The target was the ribonuclease P protein component from Bacillota: MRAETLQRNEEFQELYRHGRSYVGRCVVVYALARGAGGTRVGFTVGKKVGHAVERNRVRRRLREIYRLLYPELASGFDLVIVARGRAKAAPHGVLAGELKGLLRRAGVLAGEEKNA

The starting antibody Fv, numbered sequentially along each chain, was: VH: DVQLQESGPSLVKPSQTLSLTCSVTGDSVRINIWSWIRKFPGNRLEYMGYVAGGGQIYYNPSLKSRISITRDTSKNQYYLDLNSVTTEDTATYYCANLGKSYWGQGTLVTVSA VL: DIVLTQSPATLSVTPGNSVSLSCRASQSVSNYLHWYQQKSHESPRLLIKYASQSVSGIPSRFSGSGSGTDFTLSINSVETEDFGMYFCQQSRSLPLTFGGGTKLEIK

Modelled complex:
Amino acid sequence: MRAETLQRNEEFQELYRHGRSYVGRCVVVYALARGAGGTRVGFTVGKKVGHAVERNRVRRRLREIYRLLYPELASGFDLVIVARGRAKAAPHGVLAGELKGLLRRAGVLAGEEKNA
Amino acid sequence: DVQLQESGPSLVKPSQTLSLTCSVTGDSVRINIWSWIRKFPGNRLEYMGYVAGGGQIYYNPSLKSRISITRDTSKNQYYLDLNSVTTEDTATYYCANLGKSYWGQGTLVTVSA
Amino acid sequence: DIVLTQSPATLSVTPGNSVSLSCRASQSVSNYLHWYQQKSHESPRLLIKYASQSVSGIPSRFSGSGSGTDFTLSINSVETEDFGMYFCQQSRSLPLTFGGGTKLEIK
Repeated sequence: MRAETLQRNEEFQELYRHGRSYVGRCVVVYALARGAGGTRVGFTVGKKVGHAVERNRVRRRLREIYRLLYPELASGFDLVIVARGRAKAAPHGVLAGELKGLLRRAGVLAGEEKNA
Repeated sequence: DVQLQESGPSLVKPSQTLSLTCSVTGDSVRINIWSWIRKFPGNRLEYMGYVAGGGQIYYNPSLKSRISITRDTSKNQYYLDLNSVTTEDTATYYCANLGKSYWGQGTLVTVSA
Repeated sequence: DIVLTQSPATLSVTPGNSVSLSCRASQSVSNYLHWYQQKSHESPRLLIKYASQSVSGIPSRFSGSGSGTDFTLSINSVETEDFGMYFCQQSRSLPLTFGGGTKLEIK
């Protein structure tokens, strides 16, 4: 099934207002646990990233990283992923690693499994 | 396979604190969302609240000053405390992961003098 | 809170006949509406998720439809094991809420 998205501005505002934030250098994740259903996501790109072309590129990069992670994510969360100014120039691995780490802190992605 | 099991007293006196434990096997309370739900006599279900991965907590406003949900990740358990109970808190209490549709078997708690 | 109103409160049916159970939301829940069955002395069992999506292990005679505020659970050719309580539940906003239930009983 495809990743579900937040559809209305008021849903984003609820995340900013009532969600818990997890802050990285390039990305912020707001997470609000809904308790049931699939995890939904919205993407916001901060104005410090640049103009429309730059912001759309960063949005696409984050969206693709998220798409690849989606099968591993916990159900029942609403998320807003915010790109900060540093995201513009961040290498793919840095951006992906940071997003994974924030999602692990939020309890949406399982921690690294320790196998001996 | 994930299993949830409620435990705690079946009888609580008015004004006391109702305390329940949910023991989780087959999944970690460090991830996902772990809820408490109760069913009153007459089959009305009420969502009480959750503790989630990352430590997020939600309490139904109808219970807000009386409810506490906590977890112990080393024991893989999470807990319900409901303060100042009255006979109207008599219900079957369920722990649940609603996102994956895992429910405990339920435990009836009667509040009676 | 989003109020879910289920009707009828009780539905009597002869096994083999088909029934429909209604759930109406006080405001739109989009497709974030789920159906549960609960038999005596058992935990709720998820039947339909997201208004109309099937759930693994649930007989195909159960189906759901609707979106927004009006939802229907259909049971084609009711079997004796289907008698019990049926609840709808919304996951659009907190607190999560349940309908008051429909009791399905033998006629």

Structures and outcomes alike were computed, so a prediction rather than an assay decided each verdict.

VH G53R/VL R92Y: predicted binding deteriorated sharply versus the starting template. VL Arg92 had made a backbone hydrogen bond to target Arg34 despite their like charges, while VH Gly53 had only grazed target Gly107. The mutant could not be placed reliably, leaving the responsible mutation unknown.

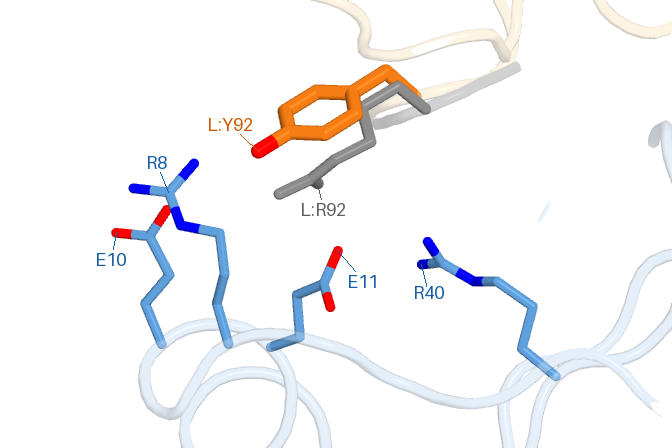
VL R92Y is overlaid on the template's pose, with the old side chain gray, the new one orange, and target Arg8, Glu10, Glu11 and Arg40 blue. Throughout, dashed lines are the polar contacts of just the one model drawn; the description keeps to bonds found in a majority of the models.

VH N32Q/G53A/Q56L probably made no difference to binding. VH Gln32 still rested against target Ala74 and added a hydrogen bond to the Ser75 backbone. VH Ala53 settled against target Gly107, and VH Leu56 remained peripheral. The extra contacts brought no net benefit, so the template stood.

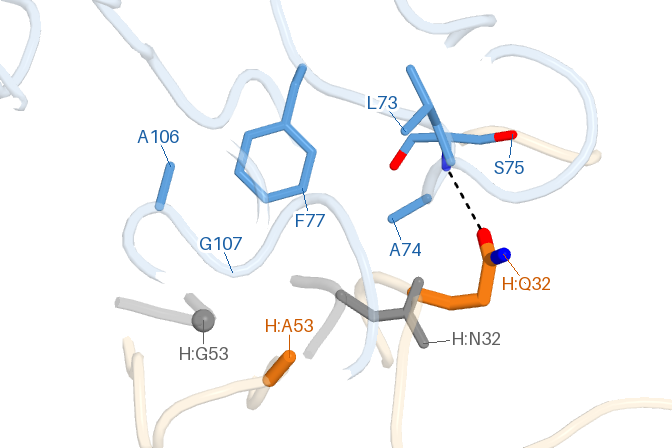
VH N32Q/G53A is shown with target Ala74, Ser75 and Gly107.

Introduced into the template, VH I33Y/Y50I with VL Y32R produced a loss in predicted binding. VH Ile33 had lain against target Ala33, Gly35, Gly76 and Phe77, VH Tyr50 against target Ala33, and VL Tyr32 against target Arg40. No dependable pose emerged, but crowding at VH 33 or repulsion from target Arg40 was plausible.

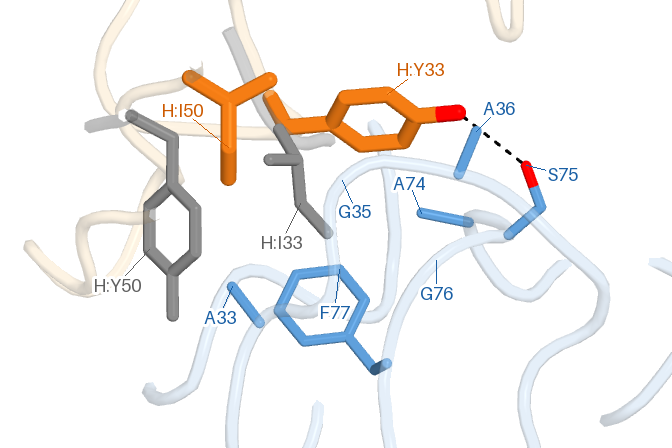
VH I33Y/Y50I is shown with target Ala33, Gly35, Gly76 and Phe77.

As I read the prediction, VH G53D/L98M was a large loss for binding. It put a charge near target Gly107 and replaced the branched leucine that had covered target Ala36. With the mutant's placement uncertain, contacts could not explain the loss.

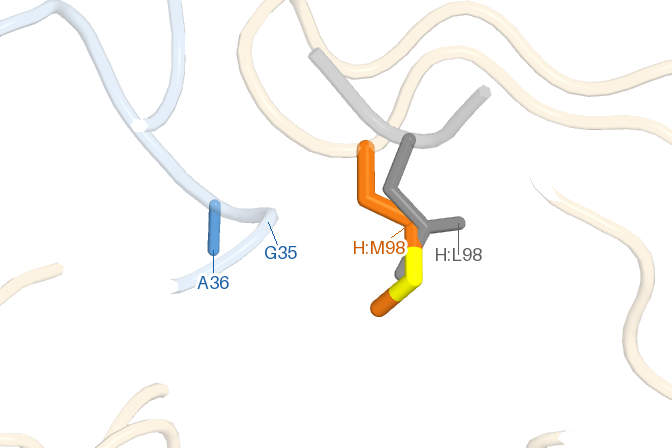
VH L98M appears beside target Gly35 and Ala36.

For this binder, VH G99R/VL L96R hindered predicted binding. Both original residues had met target Gly35, VH Gly99 through a hydrogen bond between backbones and VL Leu96 through packing. The pose changed, with VH Arg99 bonding to the target's Ser75 backbone and touching Phe77, and VL Arg96 bonding to its Gly35 backbone. Two long, charged side chains may not have fitted the original close approach.

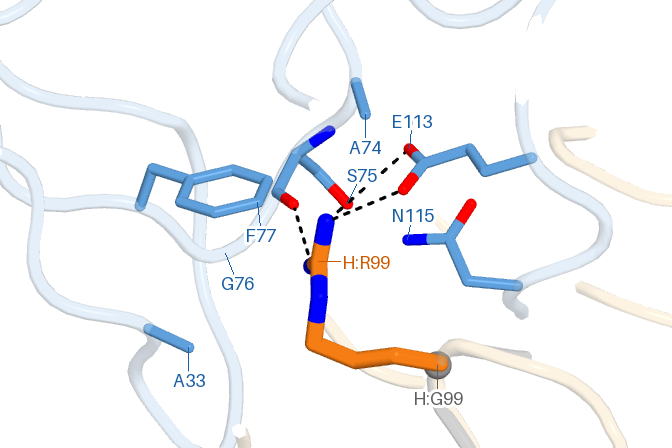
VH G99R is shown near target Ser75 and Phe77, with the template overlaid on the mutant's pose.

VH L98A with VL Y32S/Y50D: predicted binding held steady versus the template. The smaller side chains gave up packing against target Ala36, Arg40 and Gly37 and a hydrogen bond to Gly38. VL Asp50 sat near the like-charged target Glu4, and VL Arg92 lost its bond to target Arg34. The contacts did not explain why so much loss was tolerated.

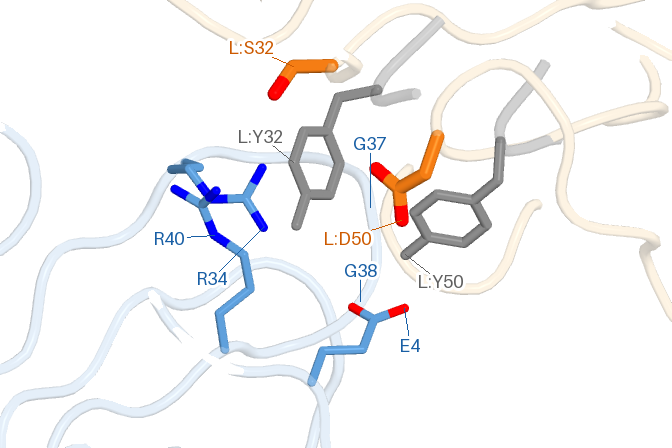
VL Y32S/Y50D is shown with target Glu4, Gly37, Gly38 and Arg40.

VH I31Q/G99E with VL S30L probably impaired binding severely, and no trustworthy complex was obtained. VH Ile31 had nestled against target Ala74, Val108, Leu109 and Ala110, a nonpolar patch likely to suit glutamine poorly. Glutamate at VH 99 may also have disturbed the backbone bond to target Gly35. VL Ser30 had made no stable contact.

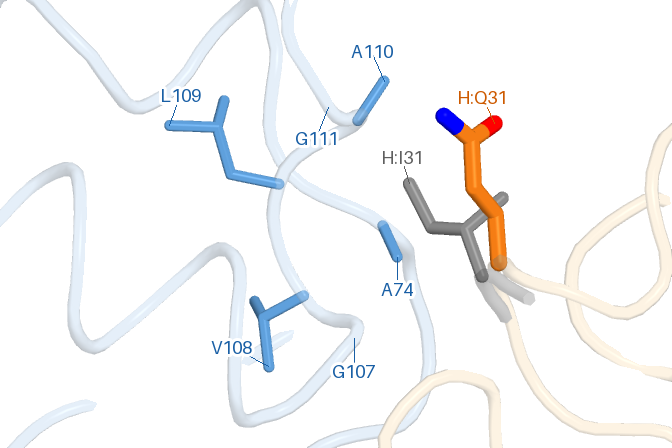
VH I31Q is overlaid on the template's pose beside target Ala74, Val108, Leu109 and Ala110.

Introduced into the template, VH N32Q/G53A with VL L94Q produced no net change in predicted binding. VH Gln32, VH Gln56 and VL Gln94 gained hydrogen bonds to the target backbone at Ser75, Arg105 and Ala33, respectively. VH Ala53 met target Gly107, while VH Ile31 lost target Leu109. The new bonds may only have repaid the cost of displacing water.

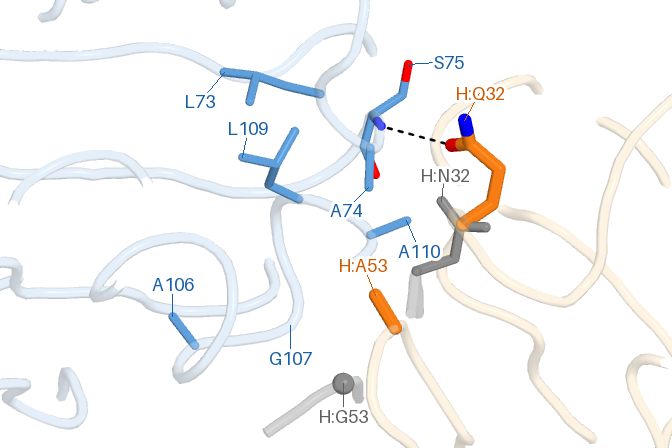
VH N32Q/G53A appears with target Ala74, Ser75, Gly107 and Leu109.

To my eye, VL Y50N/R92H was a non-event for predicted binding. VL Tyr50 had touched target Gly37 and bonded to the Gly38 backbone, whereas asparagine merely brushed target Glu4. VL His92 lost the bond to target Arg34, though relief of charge repulsion may have compensated.

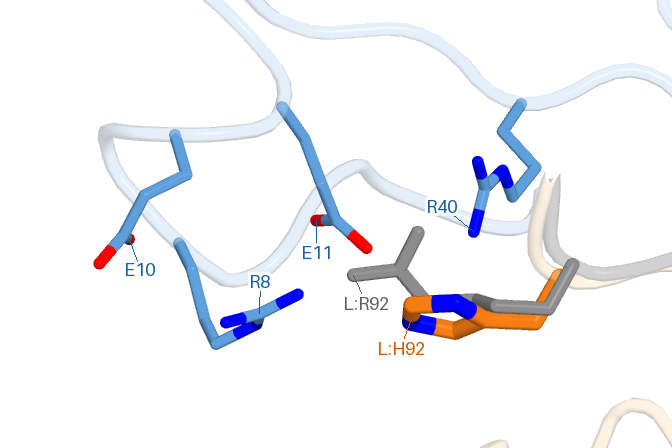
VL R92H is shown with target Arg8, Glu10, Glu11 and Arg40.

For this binder, VH I31R with VL Y50Q/L96F hindered modelled binding. VH Arg31 bonded to the target's Glu72 backbone but kept only Ala110 of the nonpolar patch. VL Gln50 lost the tyrosine's contacts, and VH Leu98 left target Ala36. Packing of VL Phe96 against target Arg34 and Gly35, and new hydrogen bonds elsewhere, did not compensate. Losing VH Ile31 was again a plausible cause, though not isolated.

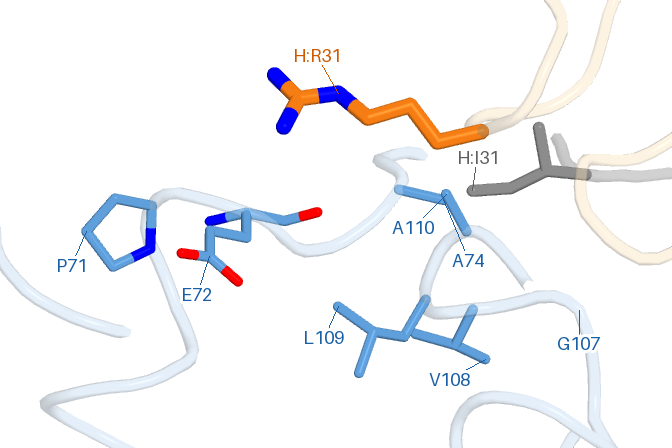
VH I31R is shown with target Glu72, Ala74 and Ala110.

VH G54K/Q56L: computed binding held steady versus the template. Both positions only skimmed the target before and after. VH Lys54 lay near target Arg104 and Arg105, an unpromising setting for another positive charge, and VH Leu56 found no firm packing.

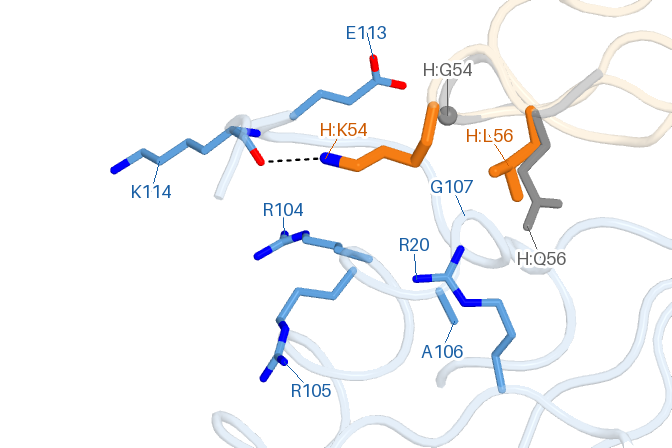
VH G54K/Q56L is shown near target Arg20, Arg104 and Arg105, with the template overlaid on the mutant's pose.

VH I33L/G53E probably improved binding, going by the prediction, and became the template. VH Leu33 kept target Gly35, Gly76 and Phe77 while releasing Ala33, and VH Glu53 pressed against target Gly107, which glycine had scarcely reached. Either a better-shaped aliphatic residue or the added packing could have been responsible.

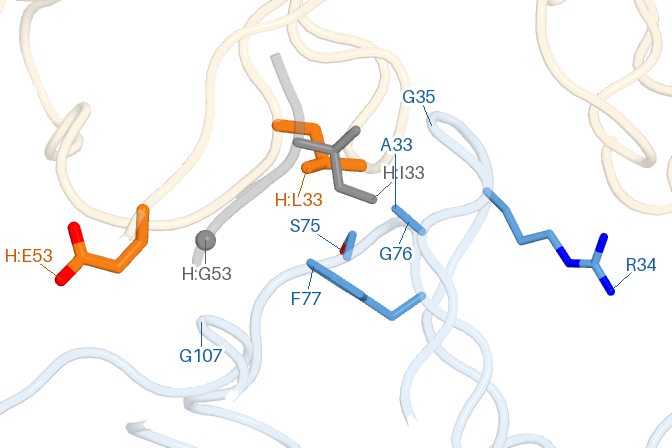
VH I33L/G53E appears with target Gly35, Gly76, Phe77 and Gly107.

Introduced into that template, VH G54A/VL V55M produced a gain in predicted binding, and both mutations were carried forward. Neither position made a lasting target contact before or after, so contacts did not explain the gain. An indirect effect on loop shape was possible.

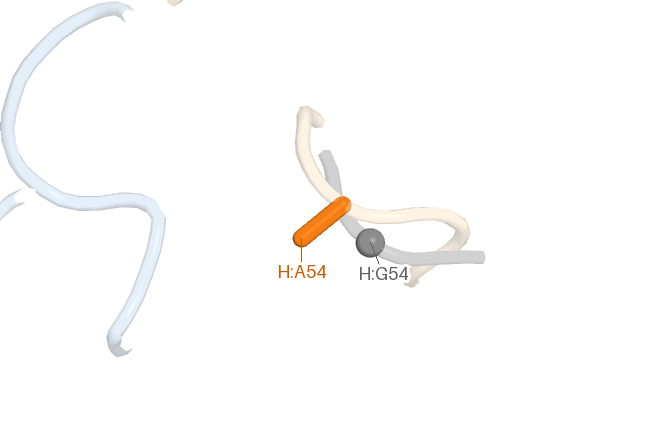
VH G54A is shown with no target residue close enough to draw.

As I saw it, VH I31V with VL Y32K/L96V was a large loss for predicted binding, leaving no credible pose. In the template, VL Tyr32 both packed against and hydrogen-bonded to target Arg34, Arg40 and Asp78. Lysine would have put a positive charge beside two arginines, while the shorter valines may have loosened packing at the target's Ala74 patch and Gly35.

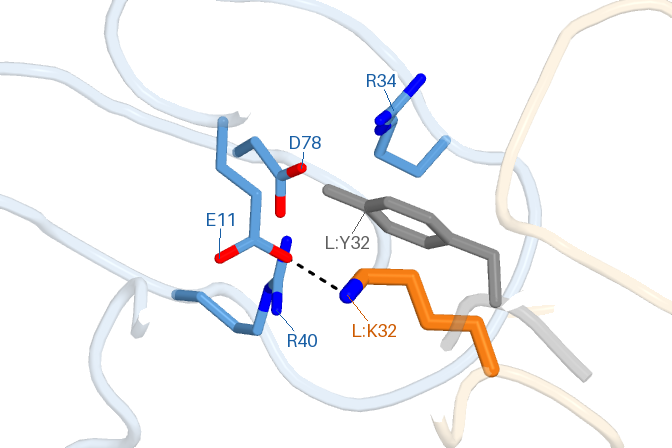
VL Y32K is shown with target Arg34, Arg40 and Asp78.

For this binder, VH R30L/VL S91N greatly hindered predicted binding. VH Arg30 had lightly touched target Glu113, as VL Ser91 had target Arg34 and Ala36. These faint contacts did not account for the result, and the mutant's pose was unresolved. Lost charge attraction or crowding at VL 91 remained guesses.

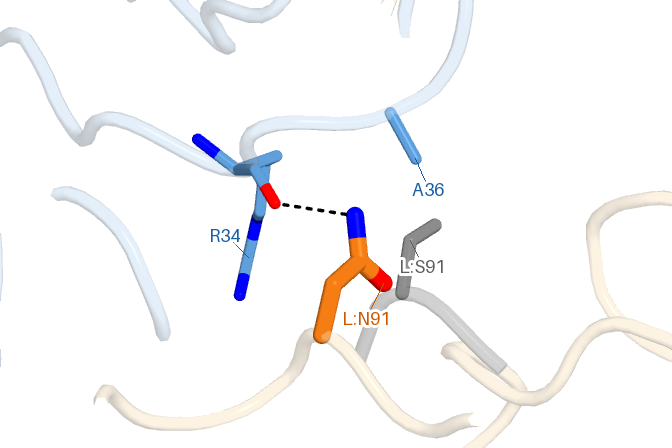
VL S91N appears beside target Arg34 and Ala36.

VH E53A/Q56L with VL N31D: predicted binding improved greatly over the template, which this mutant replaced. VL Asp31 turned a glancing contact with target Arg40 into a salt bridge, despite nearby target Glu11. VH Leu56 traded a hydrogen bond to the target's Ala106 backbone for packing against Phe77, while VH Ala53 eased away from target Gly107. VH Ala53 and Leu56 had appeared together in a neutral mutant, which pointed toward the salt bridge, although the leucine's firmer packing was also new.

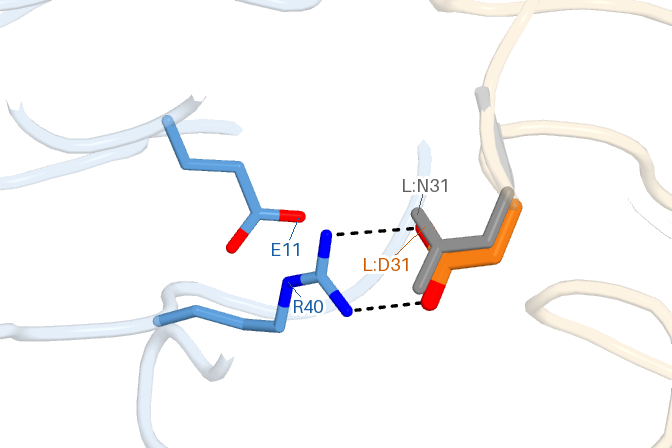
VL N31D is shown with target Glu11 and Arg40.

VH K100N/VL Y50E probably made no difference to binding and was not kept. VH Asn100 gained a hydrogen bond to target Ser75. VL Glu50 retained the bond to target Gly38 and formed a salt bridge with Arg40, but VL Tyr32 lost its hold on that arginine, suggesting that one partner had simply displaced another.

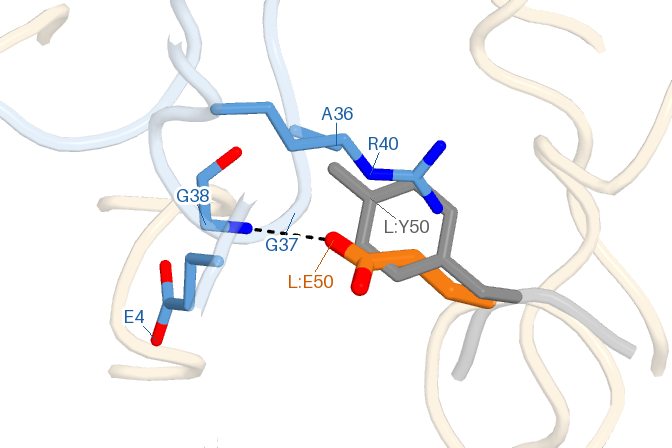
VL Y50E is shown with target Gly37, Gly38 and Arg40.

The best design, with predicted binding far better than at the start, carried VH I33L/G53A/G54A/Q56L and VL N31D/V55M: VH: DVQLQESGPSLVKPSQTLSLTCSVTGDSVRINLWSWIRKFPGNRLEYMGYVAAAGLIYYNPSLKSRISITRDTSKNQYYLDLNSVTTEDTATYYCANLGKSYWGQGTLVTVSA VL: DIVLTQSPATLSVTPGNSVSLSCRASQSVSDYLHWYQQKSHESPRLLIKYASQSMSGIPSRFSGSGSGTDFTLSINSVETEDFGMYFCQQSRSLPLTFGGGTKLEIK

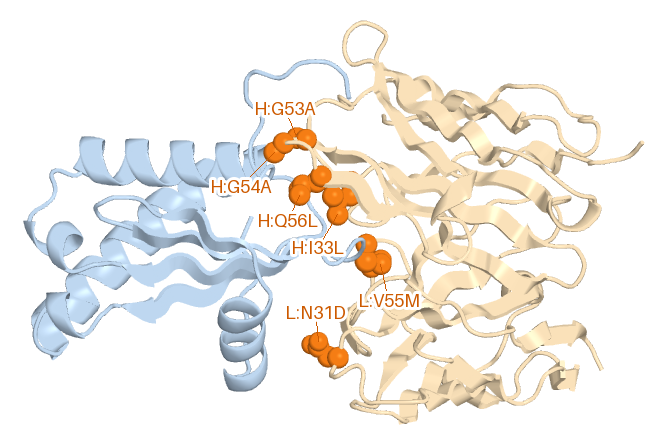
The final complex is shown with the target pale blue, the binder pale orange and the mutated side chains as orange spheres.

In this confidently modelled complex, the predictions favored aliphatic side chains against the target's nonpolar and glycine-rich surfaces. VH Ile31 covered target Ala74 and Val108 through Ala110, VH Leu33 and Leu56 shared target Phe77, and VH Leu98 and VL Leu96 met target Ala36 and Gly35. Around target Arg40 they favored an acid at VL 31 beside tyrosine at VL 32. Further salt bridges joined VL Lys49 to target Glu4 and VL Arg92 to target Glu14. VL 50 tolerated several polar replacements, and one neutral mutant did without both VL Tyr32 and VH Leu98, so not every contact was essential.

The predictions disfavored mutants with positive charge at VL 32, polar residues at VH 31, bulky charged residues at VH 99, or replacements for VL Leu96, as well as the VH R30L/VL S91N pair. Because mutations always came in groups, these preferences remained inferences. Extra hydrogen bonds often brought nothing, whereas the largest predicted gain combined nonpolar packing against target Phe77 with a complementary charge at target Arg40.